Q: What part of the target does this nanobody cover?

A: The target is RfbJ from Shigella flexneri, and the site spans helical surface, a neighbouring strand and the loop leading into it. Every structure and outcome here is a computed prediction, with no binding measurements behind it.

Q: Here are the sequences, each numbered sequentially, with no antibody numbering scheme.

Target: MYHSFNIAVIIPCYNEQKAIAKVINDFKTNIPTASIYVFDNNSTDSTAQVAEDAGATVHSVPLKGKGNVVRRMFSDVDADIYLMVDGDDTYDASSAPEMINHLIKNQLDMVVGCRQENGDQNTYRKGHR

Starting nanobody: EVQLVESGGRLVRTGGSLRLSCAASGDTSKIILMGWFRQAPGKEREVVAKIDSGSSYTWHADFVKGRFTISRDNAKNTVYLQMNSLKPEDTAVYYCAAISALRAGQLKIHWGQGTQVTVSS

Computed backbone of the complex, before any changes:
Amino acid sequence: MYHSFNIAVIIPCYNEQKAIAKVINDFKTNIPTASIYVFDNNSTDSTAQVAEDAGATVHSVPLKGKGNVVRRMFSDVDADIYLMVDGDDTYDASSAPEMINHLIKNQLDMVVGCRQENGDQNTYRKGHR
Amino acid sequence: EVQLVESGGRLVRTGGSLRLSCAASGDTSKIILMGWFRQAPGKEREVVAKIDSGSSYTWHADFVKGRFTISRDNAKNTVYLQMNSLKPEDTAVYYCAAISALRAGQLKIHWGQGTQVTVSS
């Protein structure tokens, strides 16, 4: 299902040289068709080089904060689905395929079943645990 | 769901002005960033301007700097693009877009239908 969609994994990162390669590899394993982007917040260690060597596209974002990452992603990354995850290896990448398939299924339901989504976002949150 | 409806696109002469509007409706509380994009025939879509939900951050592409201004009316959930000193190369379909921050780190992009701007010599 998600294999036909352009999926971007967005990883904001600062001084995570020890964790970032594992995070990238975990998402490559669990979502092999995704494009992986590391948004490097001006790291002072080898984070950017380690991320690039692991197969991510690295963008420099000098100003701190996830808001600055979103602003750059909005401009620089063209995708259907964006999954933002931290680069400190706290996110369980094995759960990502199910969440992405669930999101895609809702988008298909939304196109065909706009009649099914006559409620607000809160209704969807409760129904899509 | 978020719906975006653009308006204001029309034919204008070189040097003229237009204001585009983008009204957001539905579950707008999750919107964190909105912007204007444009696409001319045979070209890739390009970002024109961006604004955050608090209007504390704005950004304009270099090719429109000094001519176009993005703004937001929070009471109306409406984003505007004021377009001055229009040139024929500004001819494009202009799209409003928004990023919503969903749960679990998911971000969703929403697109309007587009409004045609044509600048004649």

Does changing K to Y at position 50 make their association less stable?

A: No, predicted stability is about the same, and poor for both. Neither lysine nor tyrosine at this CDR2 position gives the nanobody a reliable placement on the target, so there are no contacts to compare. The starting sequence remains the best design so far.

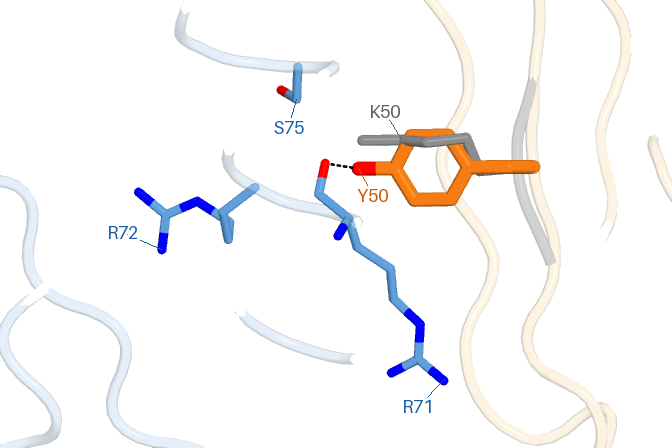
K to Y at position 50, with the old binder laid onto the new pose, the old side chain gray, the new one orange and target residues R71, R72 and S75 blue. The close-ups each come from a single predicted structure, whose polar contacts are dashed; the text counts only contacts that most of the models share.

Q: Evaluate L to F at position 107: better binder, worse binder, or equivalent?

A: A far better binder, as predicted, and the change is kept. With leucine at this CDR3 position the nanobody has no settled pose. With phenylalanine it does, and the ring lies against target residues V70, M73, Y82 and M84, while its backbone hydrogen-bonds to that of Y82. A broad aromatic side chain plausibly fills this hydrophobic patch between helix and strand more fully than leucine can.

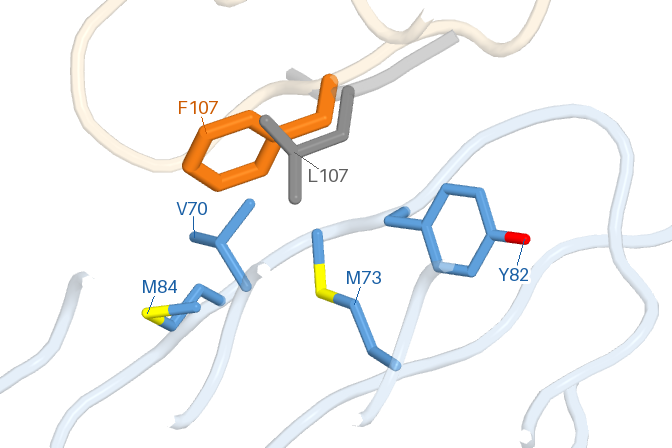
L to F at position 107, with target residues V70, M73, Y82 and M84.

Q: Is R to G at position 103 likely to strengthen binding?

A: No, it is predicted to weaken it greatly, so arginine stays. The binder's R103, in CDR3, has no consistent partner on the target, yet the glycine mutant cannot be placed with confidence. Contacts don't explain this, though glycine's extra backbone freedom may make the loop's shape harder to hold.

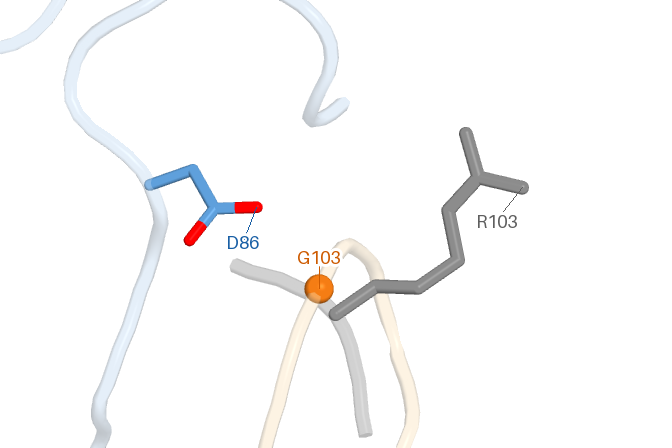
R to G at position 103, with the old binder laid onto the new pose, and target residue D86.

Q: What's the verdict on I to R at position 99?

A: Unfavourable, with much weaker predicted binding, and the change is dropped. The binder's I99, in CDR3, rests against the target's aromatic F74 and Y82, whereas arginine leaves no dependable pose. Burying a charged group among those rings would probably be costly.

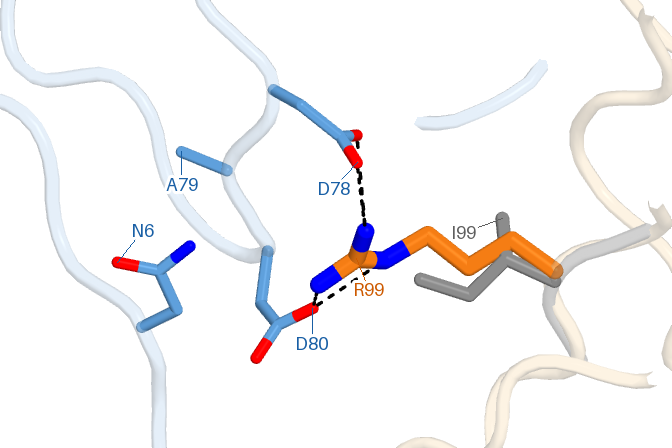
I to R at position 99, with the old binder overlaid on the new pose, and target residues N6, D78, A79 and D80.

Q: Does K to T at position 108 make the association less stable?

A: Yes, the modelled association becomes far less stable, so lysine stays. This CDR3 lysine leans on the target's Q107, and with threonine the whole placement becomes uncertain. A short, branched side chain may lack the reach or disturb the backbone next to the binder's F107, though one lost contact hardly explains so large an effect.

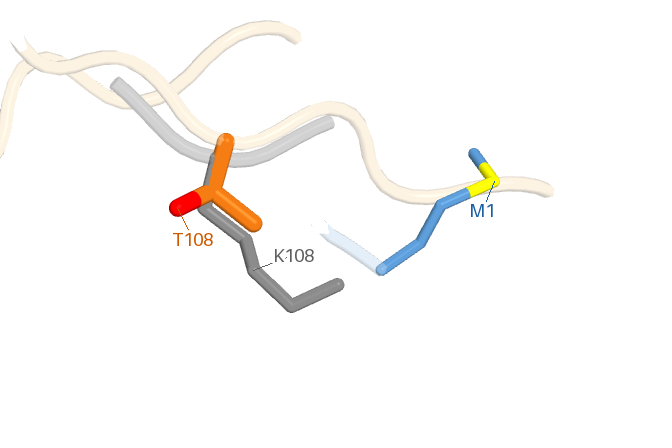
K to T at position 108, with the old binder overlaid on the new pose, and target residue M1.

Q: Is the mutant with I to H at position 109 a better binder, a worse one, or equivalent?

A: Equivalent in the prediction, and the best design so far keeps isoleucine. In CDR3, I109 contacts target residues F74, D80 and Y82 and pairs its backbone with that of D80. The histidine mutant docks differently, with H109 against the target's F5, so the tie says little about how histidine suits the original site.

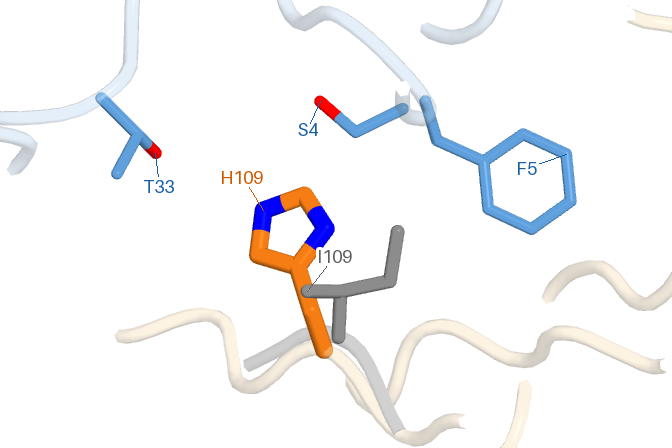
I to H at position 109, with the old binder laid onto the new pose, and target residues S4, F5 and T33.

Q: Is Y to E at position 57 likely to strengthen binding?

A: No, binding is expected to be much weaker, and tyrosine stays. The binder's Y57, in CDR2, lies against the target's R71, a common pairing of an aromatic ring with arginine. Glutamate could in principle form a salt bridge there, but the mutant has no convincing pose. Opposite charge alone seems unable to replace the ring.

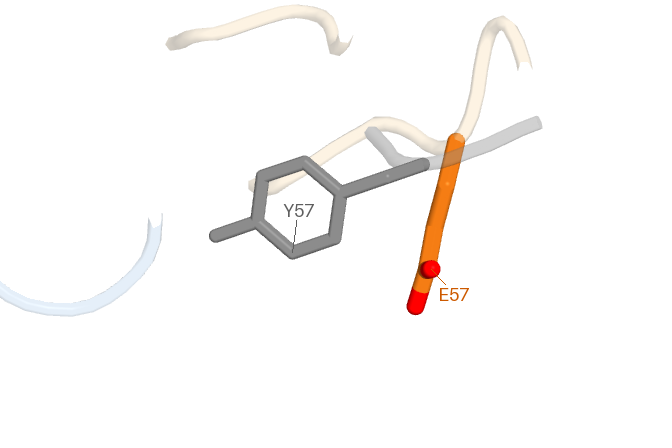
Y to E at position 57, with the old binder laid onto the new pose and no target residue near enough to draw.

Q: And the verdict on Y to W at position 57?

A: Unfavourable, with far weaker computed binding, so tyrosine stays again. In place of a defined contact with the target's R71, tryptophan gives an uncertain placement. Since both an acid and a larger ring fare badly, the position may depend on tyrosine's particular size and shape.

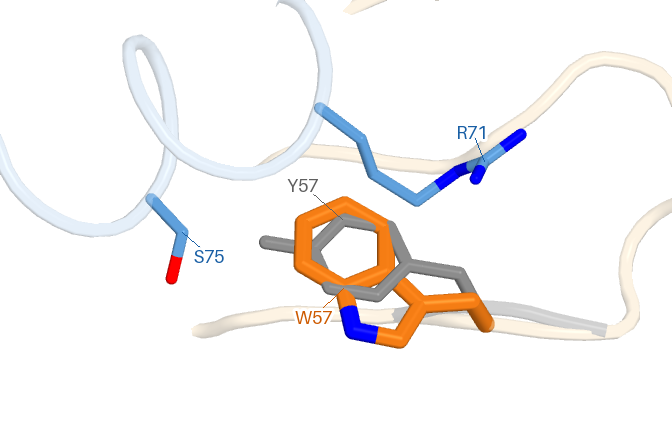
Y to W at position 57, with the old binder overlaid on the new pose, and target residues R71 and S75.

Q: Does Q to A at position 106 make the association less stable?

A: No, the predicted association becomes far more stable, and this mutant is now the best design so far. The CDR3 glutamine presses against the target's L103, while alanine only grazes target residues Y82, L83 and L103. The binder's K108 also loses its contact with the target's Q107, so added contacts don't account for the gain. It may come from removing a polar amide from a largely hydrophobic surface.

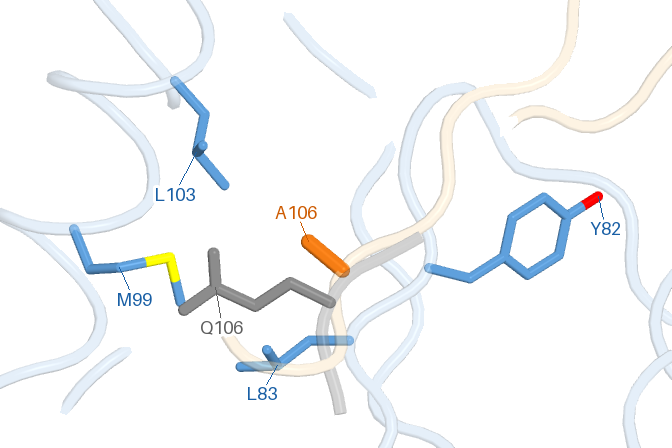
Q to A at position 106, with target residues Y82, L83, M99 and L103.

Q: Evaluate G to S at position 35: better, worse, or equivalent?

A: A much worse binder, as modelled, so glycine stays. G35, in CDR1, just brushes the target's F74, and serine makes no lasting contact. The binder's L33 comes off the target's R71, and its F37 and K50 come off F74. New contacts from the binder's E1, including a hydrogen bond to the target's Q107 and a salt bridge to its R115, don't compensate. Glycine probably leaves room for F74 to settle among the surrounding side chains.

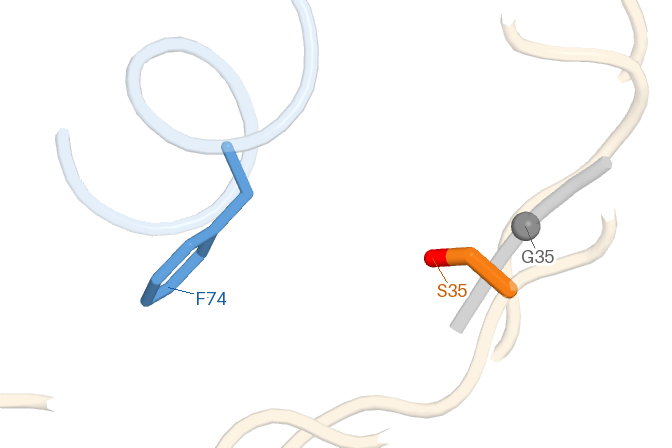
G to S at position 35, with target residue F74.

Q: Is I to L at position 99 likely to strengthen binding?

A: Yes, predicted binding improves, and leucine is carried forward. Both isomers sit against the target's F74 and Y82, and the binder's framework residue F37 now also meets the target's S75. Leucine branches one carbon farther from the backbone, which may let the same hydrophobic bulk fit the two rings more comfortably.

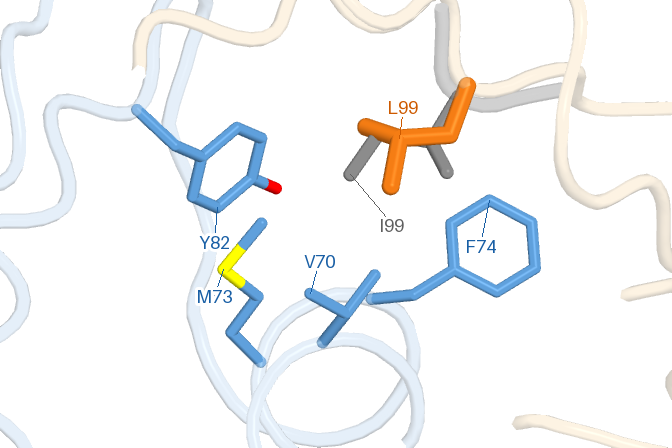
I to L at position 99, with target residues V70, M73, F74 and Y82.

Q: What's the verdict on K to H at position 50?

A: Neutral. Predicted binding is essentially unchanged, and lysine stays. Lysine lies along the target's F74 and hydrogen-bonds to its S75 and the backbone of its R71. Histidine keeps the F74 contact and the S75 bond but simply rests against R71, so it seems able to do much the same job. Elsewhere, the binder's D27 gains packing and hydrogen bonds with the target's Y124, while the binder's F37 leaves S75.

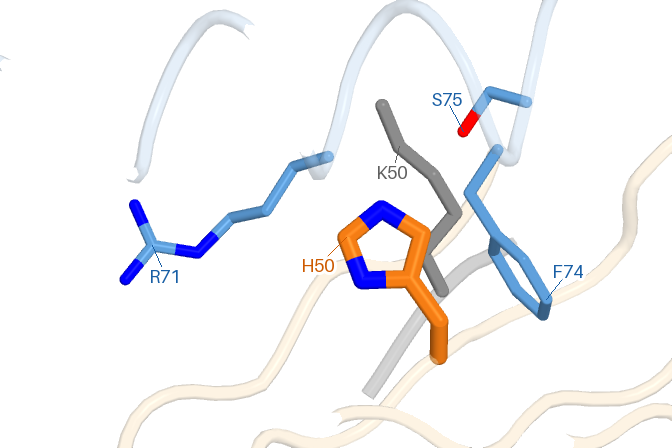
K to H at position 50, with target residues R71, F74 and S75.

Q: Does A to V at position 97 make the association less stable?

A: No, computed stability is about the same, and alanine is retained. Either residue at this CDR3 position touches the target's F74, suggesting room for a little more hydrophobic bulk. The binder's D27 reaches the target's M110 and its S29 hydrogen-bonds to target residues E117 and Q121, while its F37 loses the target's S75, with no net benefit.

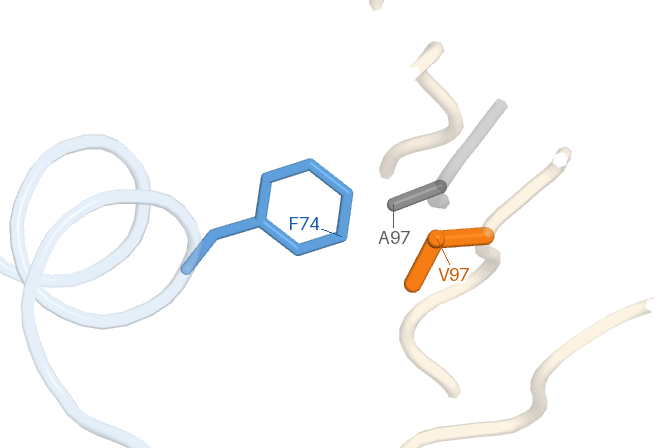
A to V at position 97, with target residue F74.

Q: Does L to Y at position 99 give a better binder, a worse one, or an equivalent?

A: A far worse binder, by prediction, so leucine stays. Its fit against the target's F74 and Y82 gives way to an unsettled pose. Taken with arginine and isoleucine, tyrosine suggests a space suited to a medium aliphatic side chain, with little tolerance for anything longer and more polar.

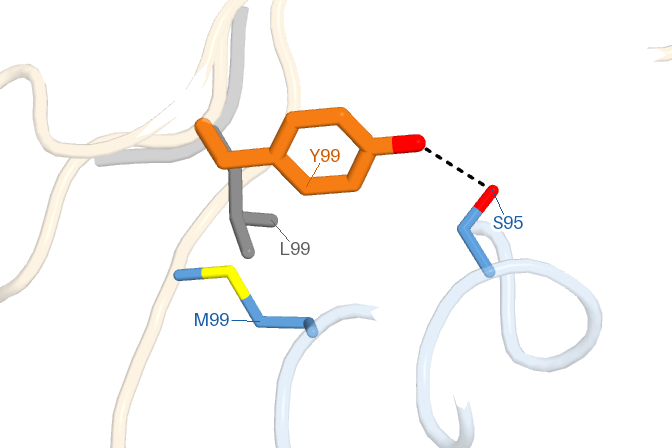
L to Y at position 99, with the old binder laid onto the new pose, and target residues S95 and M99.

Q: Is F to I at position 107 likely to strengthen binding?

A: No, it is predicted to weaken it, and phenylalanine stays. Isoleucine keeps the target's M73 and Y82, including the backbone bond, but no longer reaches V70 or M84. The binder's F37 also loses the target's S75, and its R45 loses a salt bridge to the target's D78. New salt bridges from binder D52 to target R71 and binder R103 to target E117, plus binder L33 touching V70, don't make up for this. Like leucine, isoleucine appears too small to span the patch.

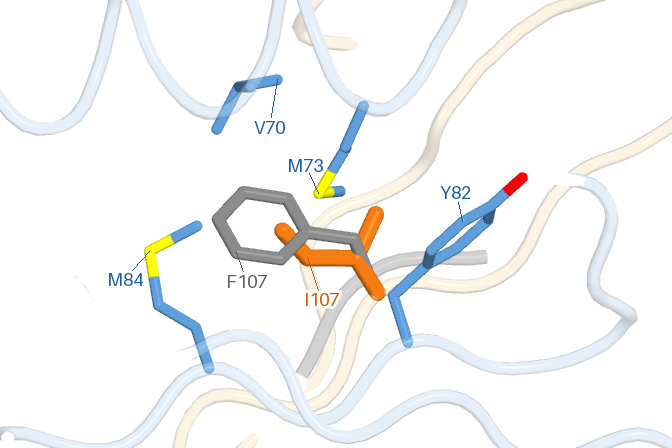
F to I at position 107, with target residues V70, M73, Y82 and M84.

Q: What's the verdict on A to L at position 106?

A: Neutral, with modelled binding about the same, so alanine stays. Where alanine only skims the surface, leucine packs against the target's L83 and L103. The binder's R103 gains target M99 and L103, and its D27 gains target M110, but its A104 loses M99 and its F107 loses target M84. Since leucine is tolerated, glutamine's drawback is more likely polarity than size.

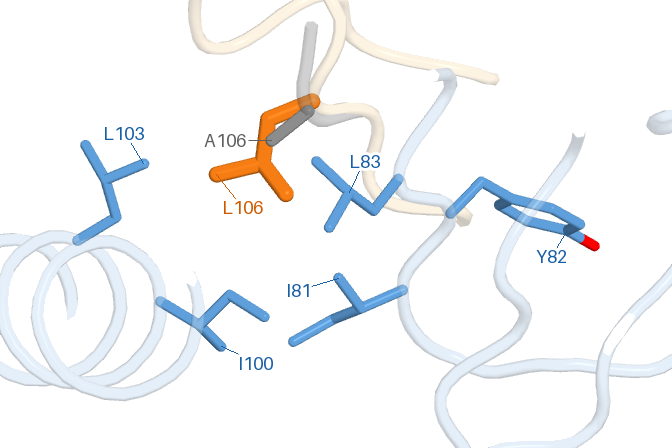
A to L at position 106, with target residues I81, Y82, L83, I100 and L103.

Q: Does I to K at position 109 make the association less stable?

A: No, predicted stability is about level, and isoleucine is retained. Lysine preserves the packing against the target's F74 and Y82 and the backbone bond to its D80, and adds hydrogen bonds to Y82 and the backbones of target F74 and V77. Its hydrocarbon stem apparently stands in for isoleucine while its charged tip finds polar partners. Among other shifts, a salt bridge forms between binder K30 and target D109, while the one between binder R45 and target D78 disappears.

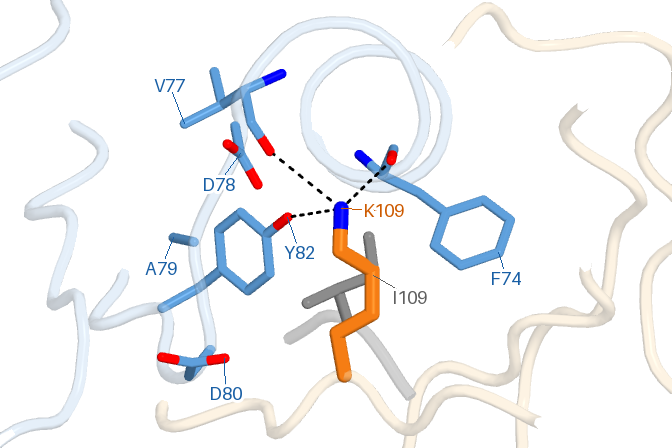
I to K at position 109, with target residues F74, V77, D78, A79, D80 and Y82.

Q: Evaluate K to D at position 50: better, worse, or equivalent?

A: A worse binder in the prediction, so lysine stays. Aspartate still touches the target's F74, and both it and the binder's D52 form salt bridges with the target's R71. However, lysine's hydrogen bonds to the target's S75 and the R71 backbone are gone, and the binder's Y57 trades its packing on R71 for a backbone hydrogen bond. Lysine and histidine both bond to S75, so that reach may matter more than complementary charge.

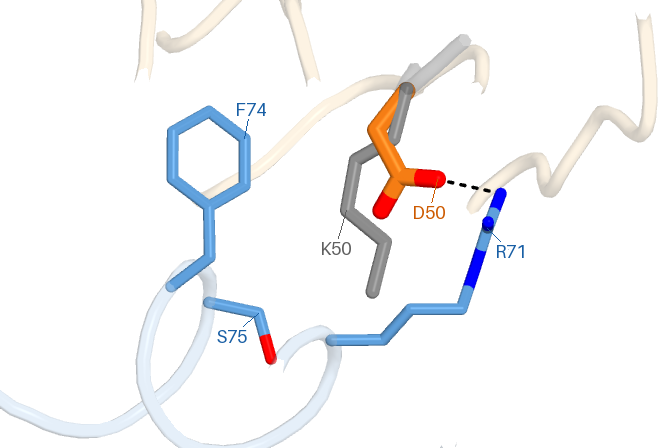
K to D at position 50, with target residues R71, F74 and S75.

Q: Is R to W at position 103 likely to strengthen binding?

A: No, weaker binding is predicted, and arginine stays. Arginine here only brushes the target's H102 and L103, whereas tryptophan lies against both and the target's N106. The binder's L102 and A106 gain contacts with target Q107 and L103 respectively, while its A104 loses target M99. The contacts don't readily explain the decline, although a largely exposed position may suit a charged side chain better than a big ring.

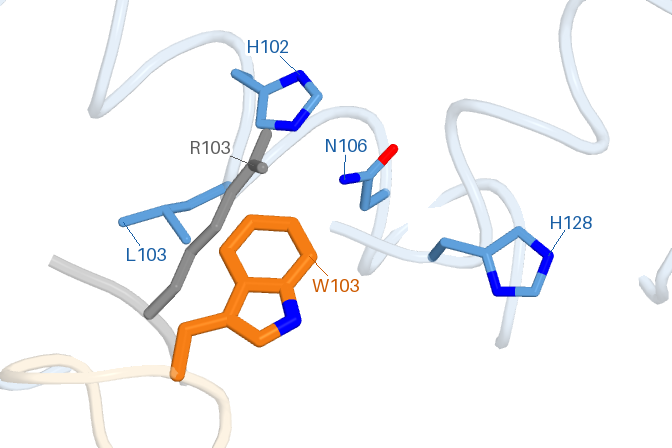
R to W at position 103, with target residues H102, L103, N106 and H128.

Q: Which design comes out best overall?

A: The one combining L to F at position 107, Q to A at position 106 and I to L at position 99. It is predicted to bind far better than the start, with a confidently modelled interface.

Its sequence is: EVQLVESGGRLVRTGGSLRLSCAASGDTSKIILMGWFRQAPGKEREVVAKIDSGSSYTWHADFVKGRFTISRDNAKNTVYLQMNSLKPEDTAVYYCAALSALRAGAFKIHWGQGTQVTVSS

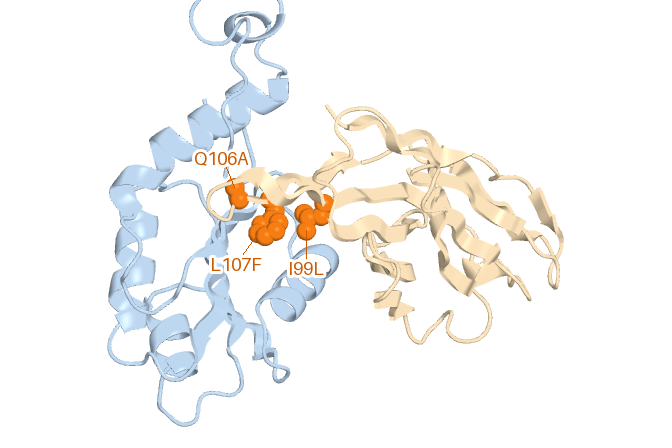
The whole final complex, with the target pale blue, the binder pale orange and the side chains that differ from the start as orange spheres.

Q: What does this target want from a binder?

A: The predictions favour a close hydrophobic fit around the target's F74 and Y82. In the binder, that means phenylalanine at 107 to reach target V70 and M84, leucine at 99, a small nonpolar residue at 97 and glycine at 35. Binder residues 105, 107 and 109 form backbone hydrogen bonds with target M84, Y82 and D80, holding CDR3 along the strand and its adjoining loop. Alanine or leucine suits binder position 106, and isoleucine or lysine suits 109.

Around that core, they favour a binder with tyrosine at 57 against target R71, lysine or histidine at 50 to reach target S75, arginine at 103 and lysine at 108. They argue against arginine or tyrosine at 99, serine at 35, glutamine at 106, leucine or isoleucine at 107 and threonine at 108. They also disfavour acids at 50 or 57 despite the nearby target arginine, tryptophan at 57, and glycine or tryptophan at 103.